The target is a 108-residue stretch of animal dihydrolipoamide dehydrogenase, a flavin enzyme of energy metabolism. The site combines a β-sheet with the largely nonpolar face of a neighboring helix, bordered by loops and charged side chains.

Target sequence: MQPYPFHFARQGVEYTIGKFPFAANSRAKCNNDTDGLVKVLADKHTDRLLGAHLIGPAAGELINEAALAMEYGASCEDVARVCHAHPTCSEAFREANLAAYFGKPINF

The starting design is a 69-residue minibinder: GLRVAAVMLYPPDASRAEIEESARAYILELIREFRGDDGPRRVDVDVELVDEDVDPDDMAVYRVRIRLR

Co-folded model of the target and the binder:
């Protein structure tokens, strides 16, 4: 059985991964609710956000930001360029997108 | 408890059952990777198509709601 992102590999889609743990997020630390992480997948060549996976505080609320971004075809850079209020759990989503974005090859 | 949510892209010709099985397997593996061997044995998933106007030649956006047992 081939789990997600099996269909990306089947269709020749290359992707990068960005992760950020809630243990490093200021709001989660303030609330003593730090178990979990954000993980995102980005197209390696286009930076398009291909998936977002949240384990931890506010997952059900934060997923709507990801859904909106993906519905409009956002890149990880698009998400990362938006200032996220401090301190919020949503900063973890921004940080995961930054990680995916910086994980891309720099070609000159 | 553990709170989990995801948004995933799937081909427009993927069946609901295929999406549920794929999402369940991926989320279980992600939780086990994060927690080592101390992951749940099962998760229940509920998938919801986000976009009302699906292009049959493009990927569809699904919200996946997960409940742990």
């Amino acid at each position: 059985m081939q789990p997600y992102p099996f269909h990306f590999a089947r269709q020749g889609v290359e992707y990068t991964i960005g992760k950020f743990p809630f243990a490093a997020n200021s709001r989660a630390k303030c609330n003593n609710d730090t178990d979990g992480l954000v993980k995102v997948l980005a197209d390696k060549h286009t930076d398009r956000l291909l998936g977002a996976h949240l384990i931890g505080p506010a997952a059900g609320e934060l997923i709507n930001e990801a859904a909106l971004a993906m519905e409009y075809g956002a890149s990880c850079e698009d998400v990362a360029r938006v200032c996220h209020a401090h301190p919020t759990c949503s900063e973890a989503f921004r940080e995961a997108n930054l990680a995916a974005y910086f994980g891309k090859p720099i070609n000159f | 408890g553990l709170r989990v949510a995801a948004v995933m892209l799937y081909p427009p010709d993927a069946s609901r059952a295929e999406i549920e099985e794929s999402a369940r397997a991926y989320i279980l593996e992600l939780i086990r990777e994060f927690r080592g061997d101390d992951g749940p044995r099962r998760v229940d998933v509920d998938v919801e198509l986000v976009d009302e106007d699906v292009d049959p030649d493009d990927m569809a956006v699904y919200r996946v709601r997960i409940r742990l047992r």

All structures and binding outcomes here are computed predictions; nothing has been measured in the laboratory.

The binder's first strand pairs with the backbone of target A52 and L54, while its first helix lies across target K39 and I55. Each candidate is made from the current lead, initially the starting design, and compared with it.

Carrying L2A and M59L, the binder is predicted to be impaired in binding. Shortening binder loop residue 2 removes its contact with target I55, whereas leucine at loop position 59 meets target F8 as methionine did. Lost nonpolar contact may be the cost, though binder S22 also loses a hydrogen bond to target Y4. Neither edit is kept.

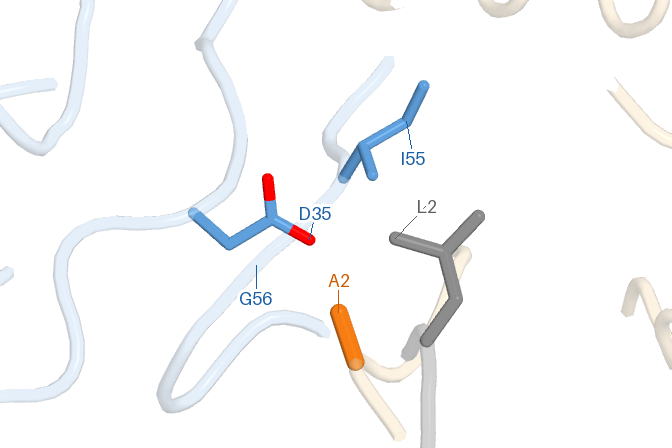
Binder edit L2A near target D35, I55 and G56, with the old side chain gray, the new one orange and target residues blue. Throughout, dashed lines are the polar contacts of just the one model drawn; a bond that most other predictions lack is treated as absent in the text.

Checked in silico, A25F with L30K looks like a major downgrade. In the current lead's helix, A25 rests against target P3, and L30 against target K39 and I55. The candidate cannot be placed reliably, so crowding by the ring and repulsion between the lysines are only possible explanations. Both edits are dropped.

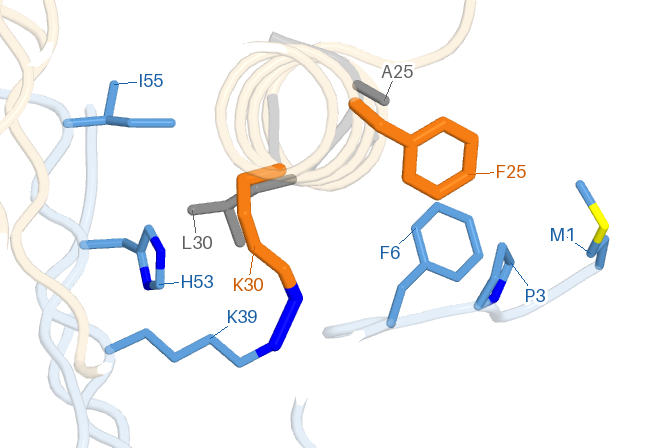
Binder edits L30K and A25F near target P3, K39 and I55.

The predicted outcome of V7Y with L9F is a destabilized complex. On the binder's strand, Y7 keeps the backbone bond to target A52 but loses valine's contact with A66. Binder F9 still meets target L50 and M70 but lacks the backbone bond to H7. Rings may fit here less well than aliphatic side chains, and the current lead stands.

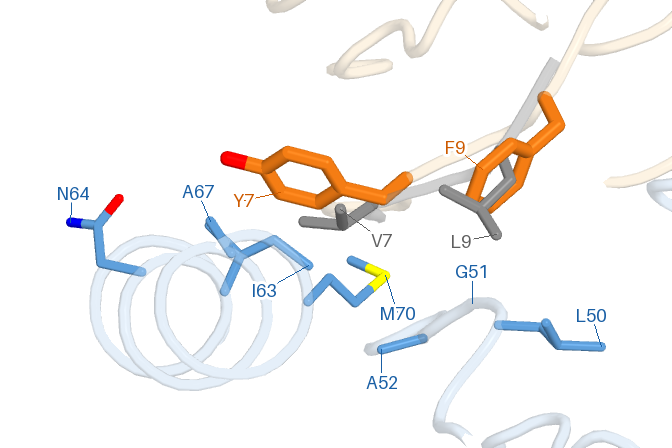
Binder edits V7Y and L9F beside target L50, I63, A67 and M70.

With binder edits S22R and Y26L, the modelled complex appears far less stable than the current lead's. Beforehand, binder helix residue S22 hydrogen-bonds to the backbone of target Y4, while Y26 lies against target Y4, P5 and H53 and bonds to K39. No dependable arrangement emerges afterward, leaving the cause unclear, and the pair is discarded.

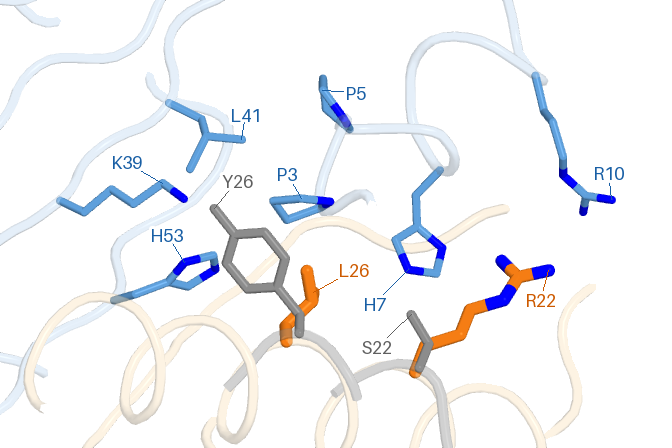
Binder edits Y26L and S22R near target P5, K39 and H53.

Introduced into the binder, M8I and Y26F give a compromised predicted affinity. Strand residue 8 still touches target Y4 and H53. Without its hydroxyl, binder residue 26 touches target K39 without hydrogen-bonding to it, and trades target P5 for L41. A wholly nonpolar ring may suit that spot poorly, or branching at position 8 may be costly. Neither edit survives.

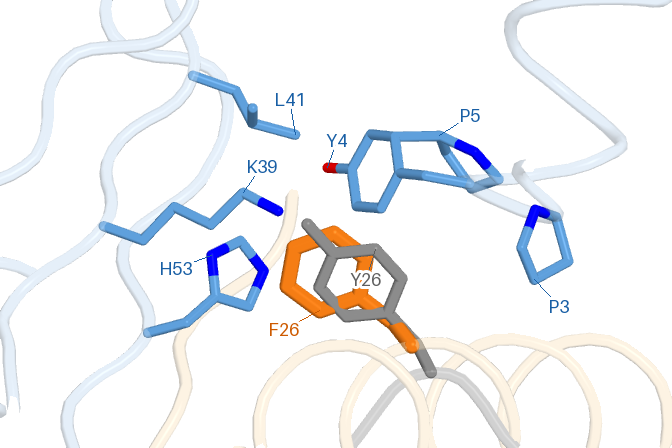
Binder edit Y26F among target Y4, K39, L41 and H53.

Carrying A5F and L30F, the binder is improved in predicted binding. Strand residue 5 keeps its backbone bond to target L54 and now reaches G60 as well as A59 and I63. Helix residue 30 adds target H53 and L54 to K39 and I55. Both rings plausibly bury more surface, though their contributions cannot be separated. This candidate becomes the current lead.

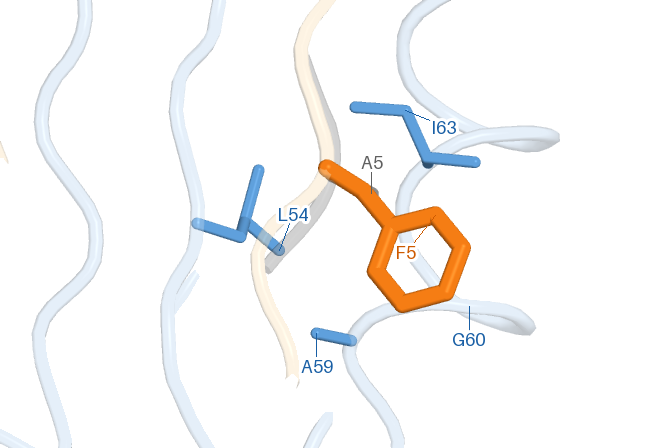
Binder edit A5F beside target L54, A59, G60 and I63.

Assessed computationally, L2S with L9F looks like a steep downgrade. Binder loop residue 2 loses an already faint touch on target I55, while F9 preserves leucine's contacts with target R48, L50 and M70. Binder V7 loses target A67, but such modest changes hardly explain the drop. The edits are set aside.

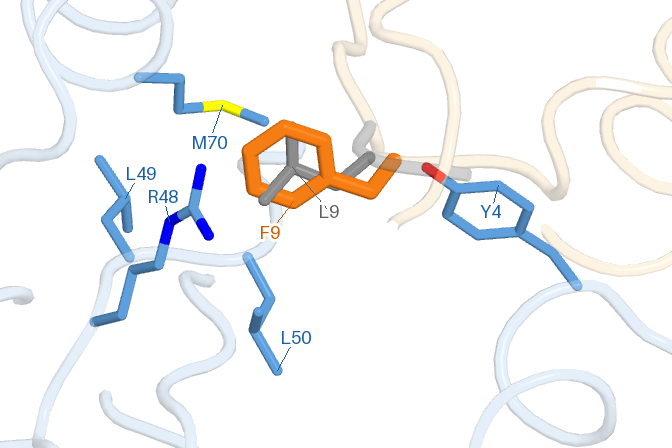
Binder edit L9F near target R48, L50 and M70.

The computed outcome of F5L with V50A is a strongly destabilized complex. Leucine at binder position 5 no longer reaches target G60, and loop residue 50 stops grazing target E71. Binder R3 also loses its salt bridge to target D33. A flat ring may cover the exposed backbone at glycine better than leucine does. The current lead is retained.

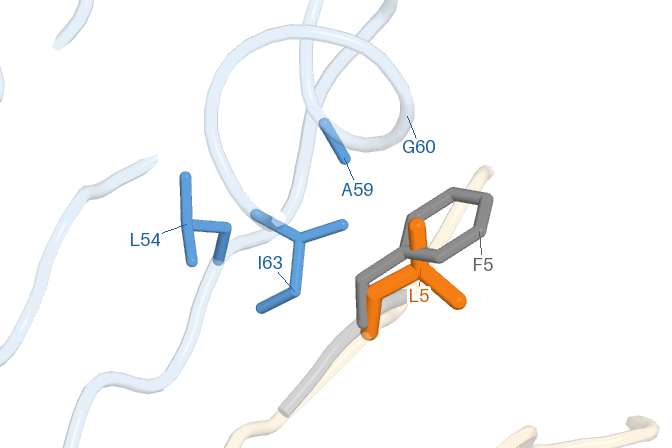
Binder edit F5L beside target A59, G60 and I63.

With F5M and V7Q in the binder, the predicted complex appears much less stable. Both strand positions keep their backbone bonds, but residue 5 loses target G60 and residue 7 loses target A66. Less coverage of the helix, together with a polar amide in nonpolar surroundings, could account for this. Neither edit goes forward.

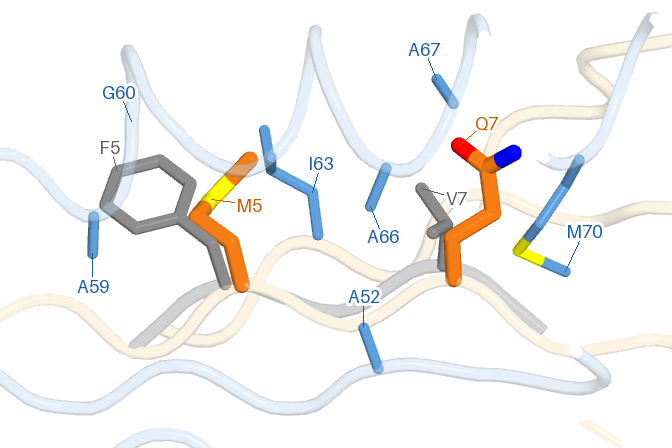
Binder edits V7Q and F5M facing target G60, I63, A66 and M70.

Introduced together, Y10G and D58E severely compromise the expected affinity. In the current lead, strand residue Y10 only brushes target Y4, and loop residue D58 forms a salt bridge with target R48. The candidate's placement is too uncertain to yield contacts. Glycine could loosen the strand, or the longer acid could misalign the bridge. Both are rejected.

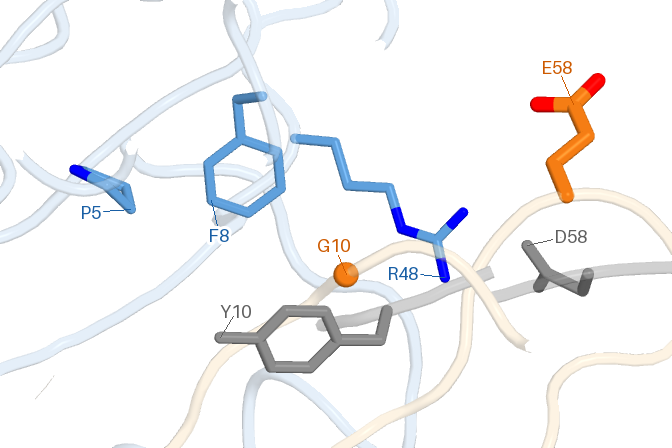
Binder edits Y10G and D58E near target P5, F8 and R48.

Carrying Y10L and D58E, the binder is greatly impaired in predicted binding. Again no trustworthy placement emerges, although leucine suits a strand better than glycine. Either losing the tyrosine or disturbing the bridge to target R48 could explain both results. The current lead stays.

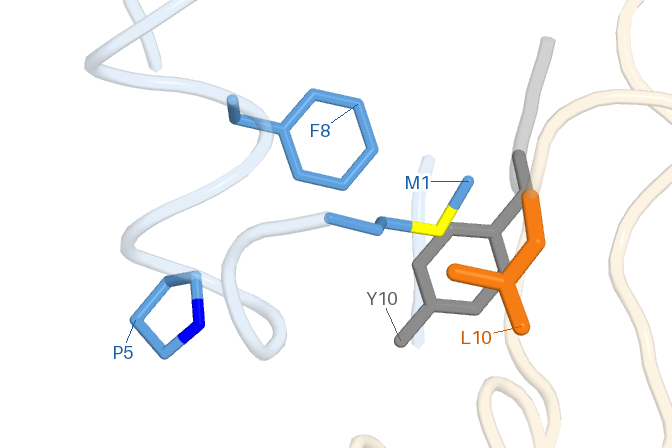
Binder edit Y10L near target M1, P5 and F8.

Checked in silico, E18L with F34L looks like a large downgrade. On the binder's helix, residue 18 gains a contact with target F6 where it had no steady partner. Residue 34 keeps target G36 and I55 but loses D35 and L37, suggesting that the ring covers this patch better. The pair is not adopted.

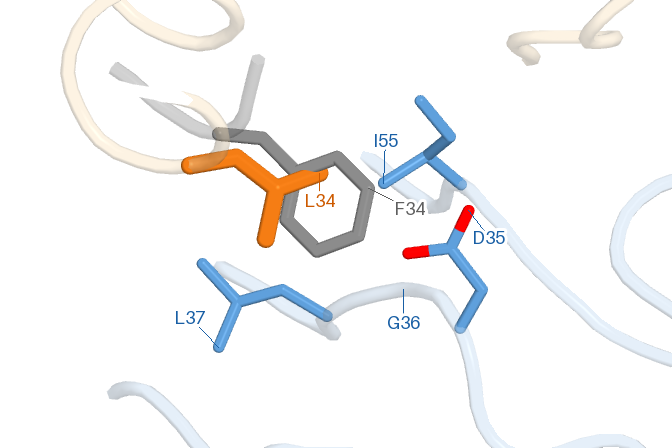
Binder edit F34L beside target D35, G36, L37 and I55.

The modelled outcome of M8S with F30N is a greatly destabilized complex. Binder strand residue 8 loses target P5 and H53. Helix residue 30 gains a hydrogen bond to target K39 but gives up H53, L54 and I55. An exposed hydrogen bond probably cannot repay that much lost packing, and both edits are dropped.

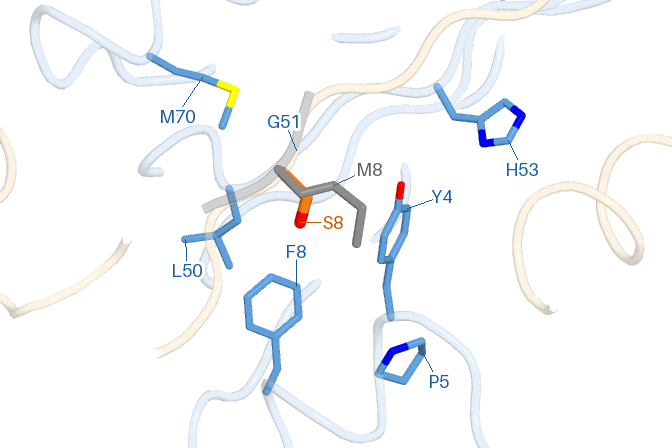
Binder edit M8S near target Y4, P5 and H53.

With binder edits M8I and A14F, the computed complex appears far less stable. Residue 8 keeps target H53 but loses Y4 and P5, while loop residue 14, previously without a steady partner, meets target H7. The binder shifts, and its R3 loses the bridge to target D33. Either edit might drive that movement; neither is kept.

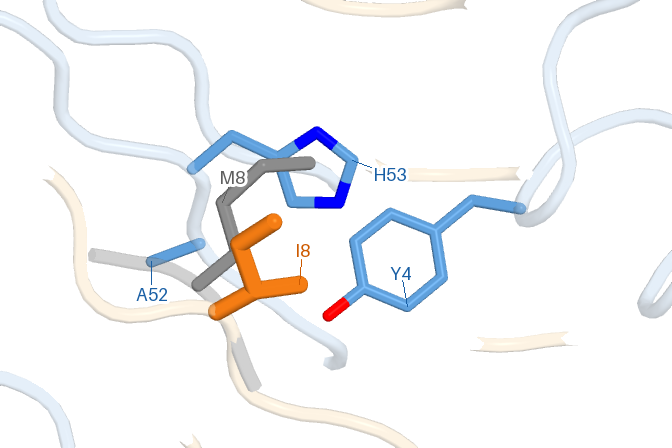
Binder edit M8I near target Y4, A52 and H53, with the old binder laid onto the new pose.

Introduced into the binder, A6S and Y26H give an improved predicted affinity. Strand residue 6 replaces simple contact with a hydrogen bond to target H53. Helix residue 26, formerly against target Y4, P5, K39 and H53, now only skims Y15, L41 and H53. Binder R63 gains a hydrogen bond to target N64, while binder R3 loses its links to target D33 and G56. The new polar pairings may outweigh the losses, but neither edit is tested alone. Both enter the current lead.

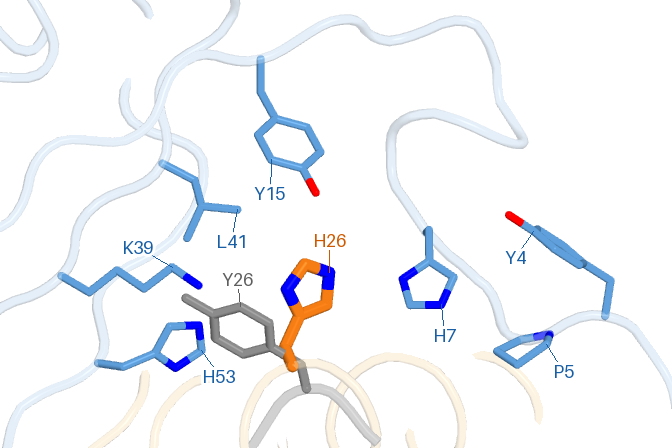
Binder edit Y26H among target Y15, K39, L41 and H53.

Carrying Y10F and I31V, the binder is impaired in predicted binding. Strand residue 10 goes from grazing target F6 to resting on H7, and helix residue 31 has no lasting target contact in either form. Binder D13 even gains a salt bridge to target R10, so the contacts do not explain the decline. The edits are discarded.

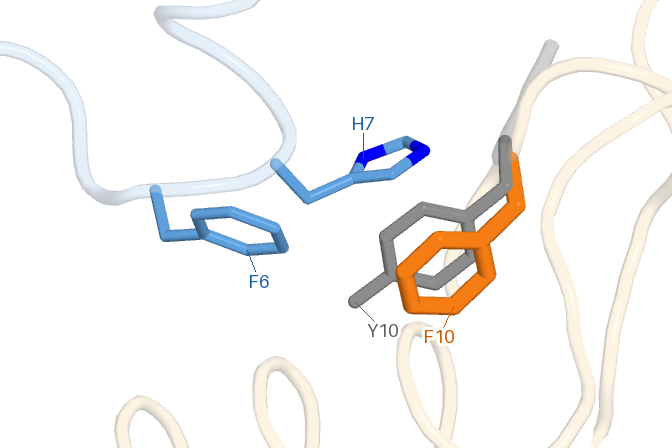
Binder edit Y10F beside target F6 and H7.

The best design overall carries A5F, A6S, Y26H and L30F, and is predicted to bind far better than the start: GLRVFSVMLYPPDASRAEIEESARAHILEFIREFRGDDGPRRVDVDVELVDEDVDPDDMAVYRVRIRLR

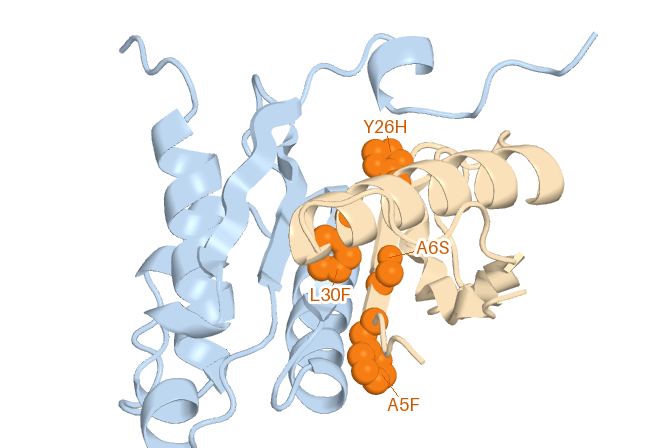
The whole final complex, with the target pale blue, the binder pale orange and side chains that differ from the start as orange spheres.

The predictions favor a binder strand whose positions 5, 7 and 9 pair with the backbone of target L54, A52 and L50. Its preferred side chains are phenylalanine at 5 over target A59, G60 and I63, compact valine at 7 against the target helix, and leucine at 9 by target L50 and M70. On the strand's other face, serine at 6 and methionine at 8 engage target H53.

On the binder's helix, they favor phenylalanines at 30 and 34 around target L37 and I55, and a polar ring at 26. Salt bridges line the modelled rim, joining binder E18 to target R10, E33 to target K19 and K39, and D58 to target R48.

They disfavor rings at 7 or 9, polar side chains at 7 or 30, nonaromatic ones at 5 or 34, and replacing binder L2, M8 or Y10. Because every edit comes paired with another, these preferences remain inferences from combinations.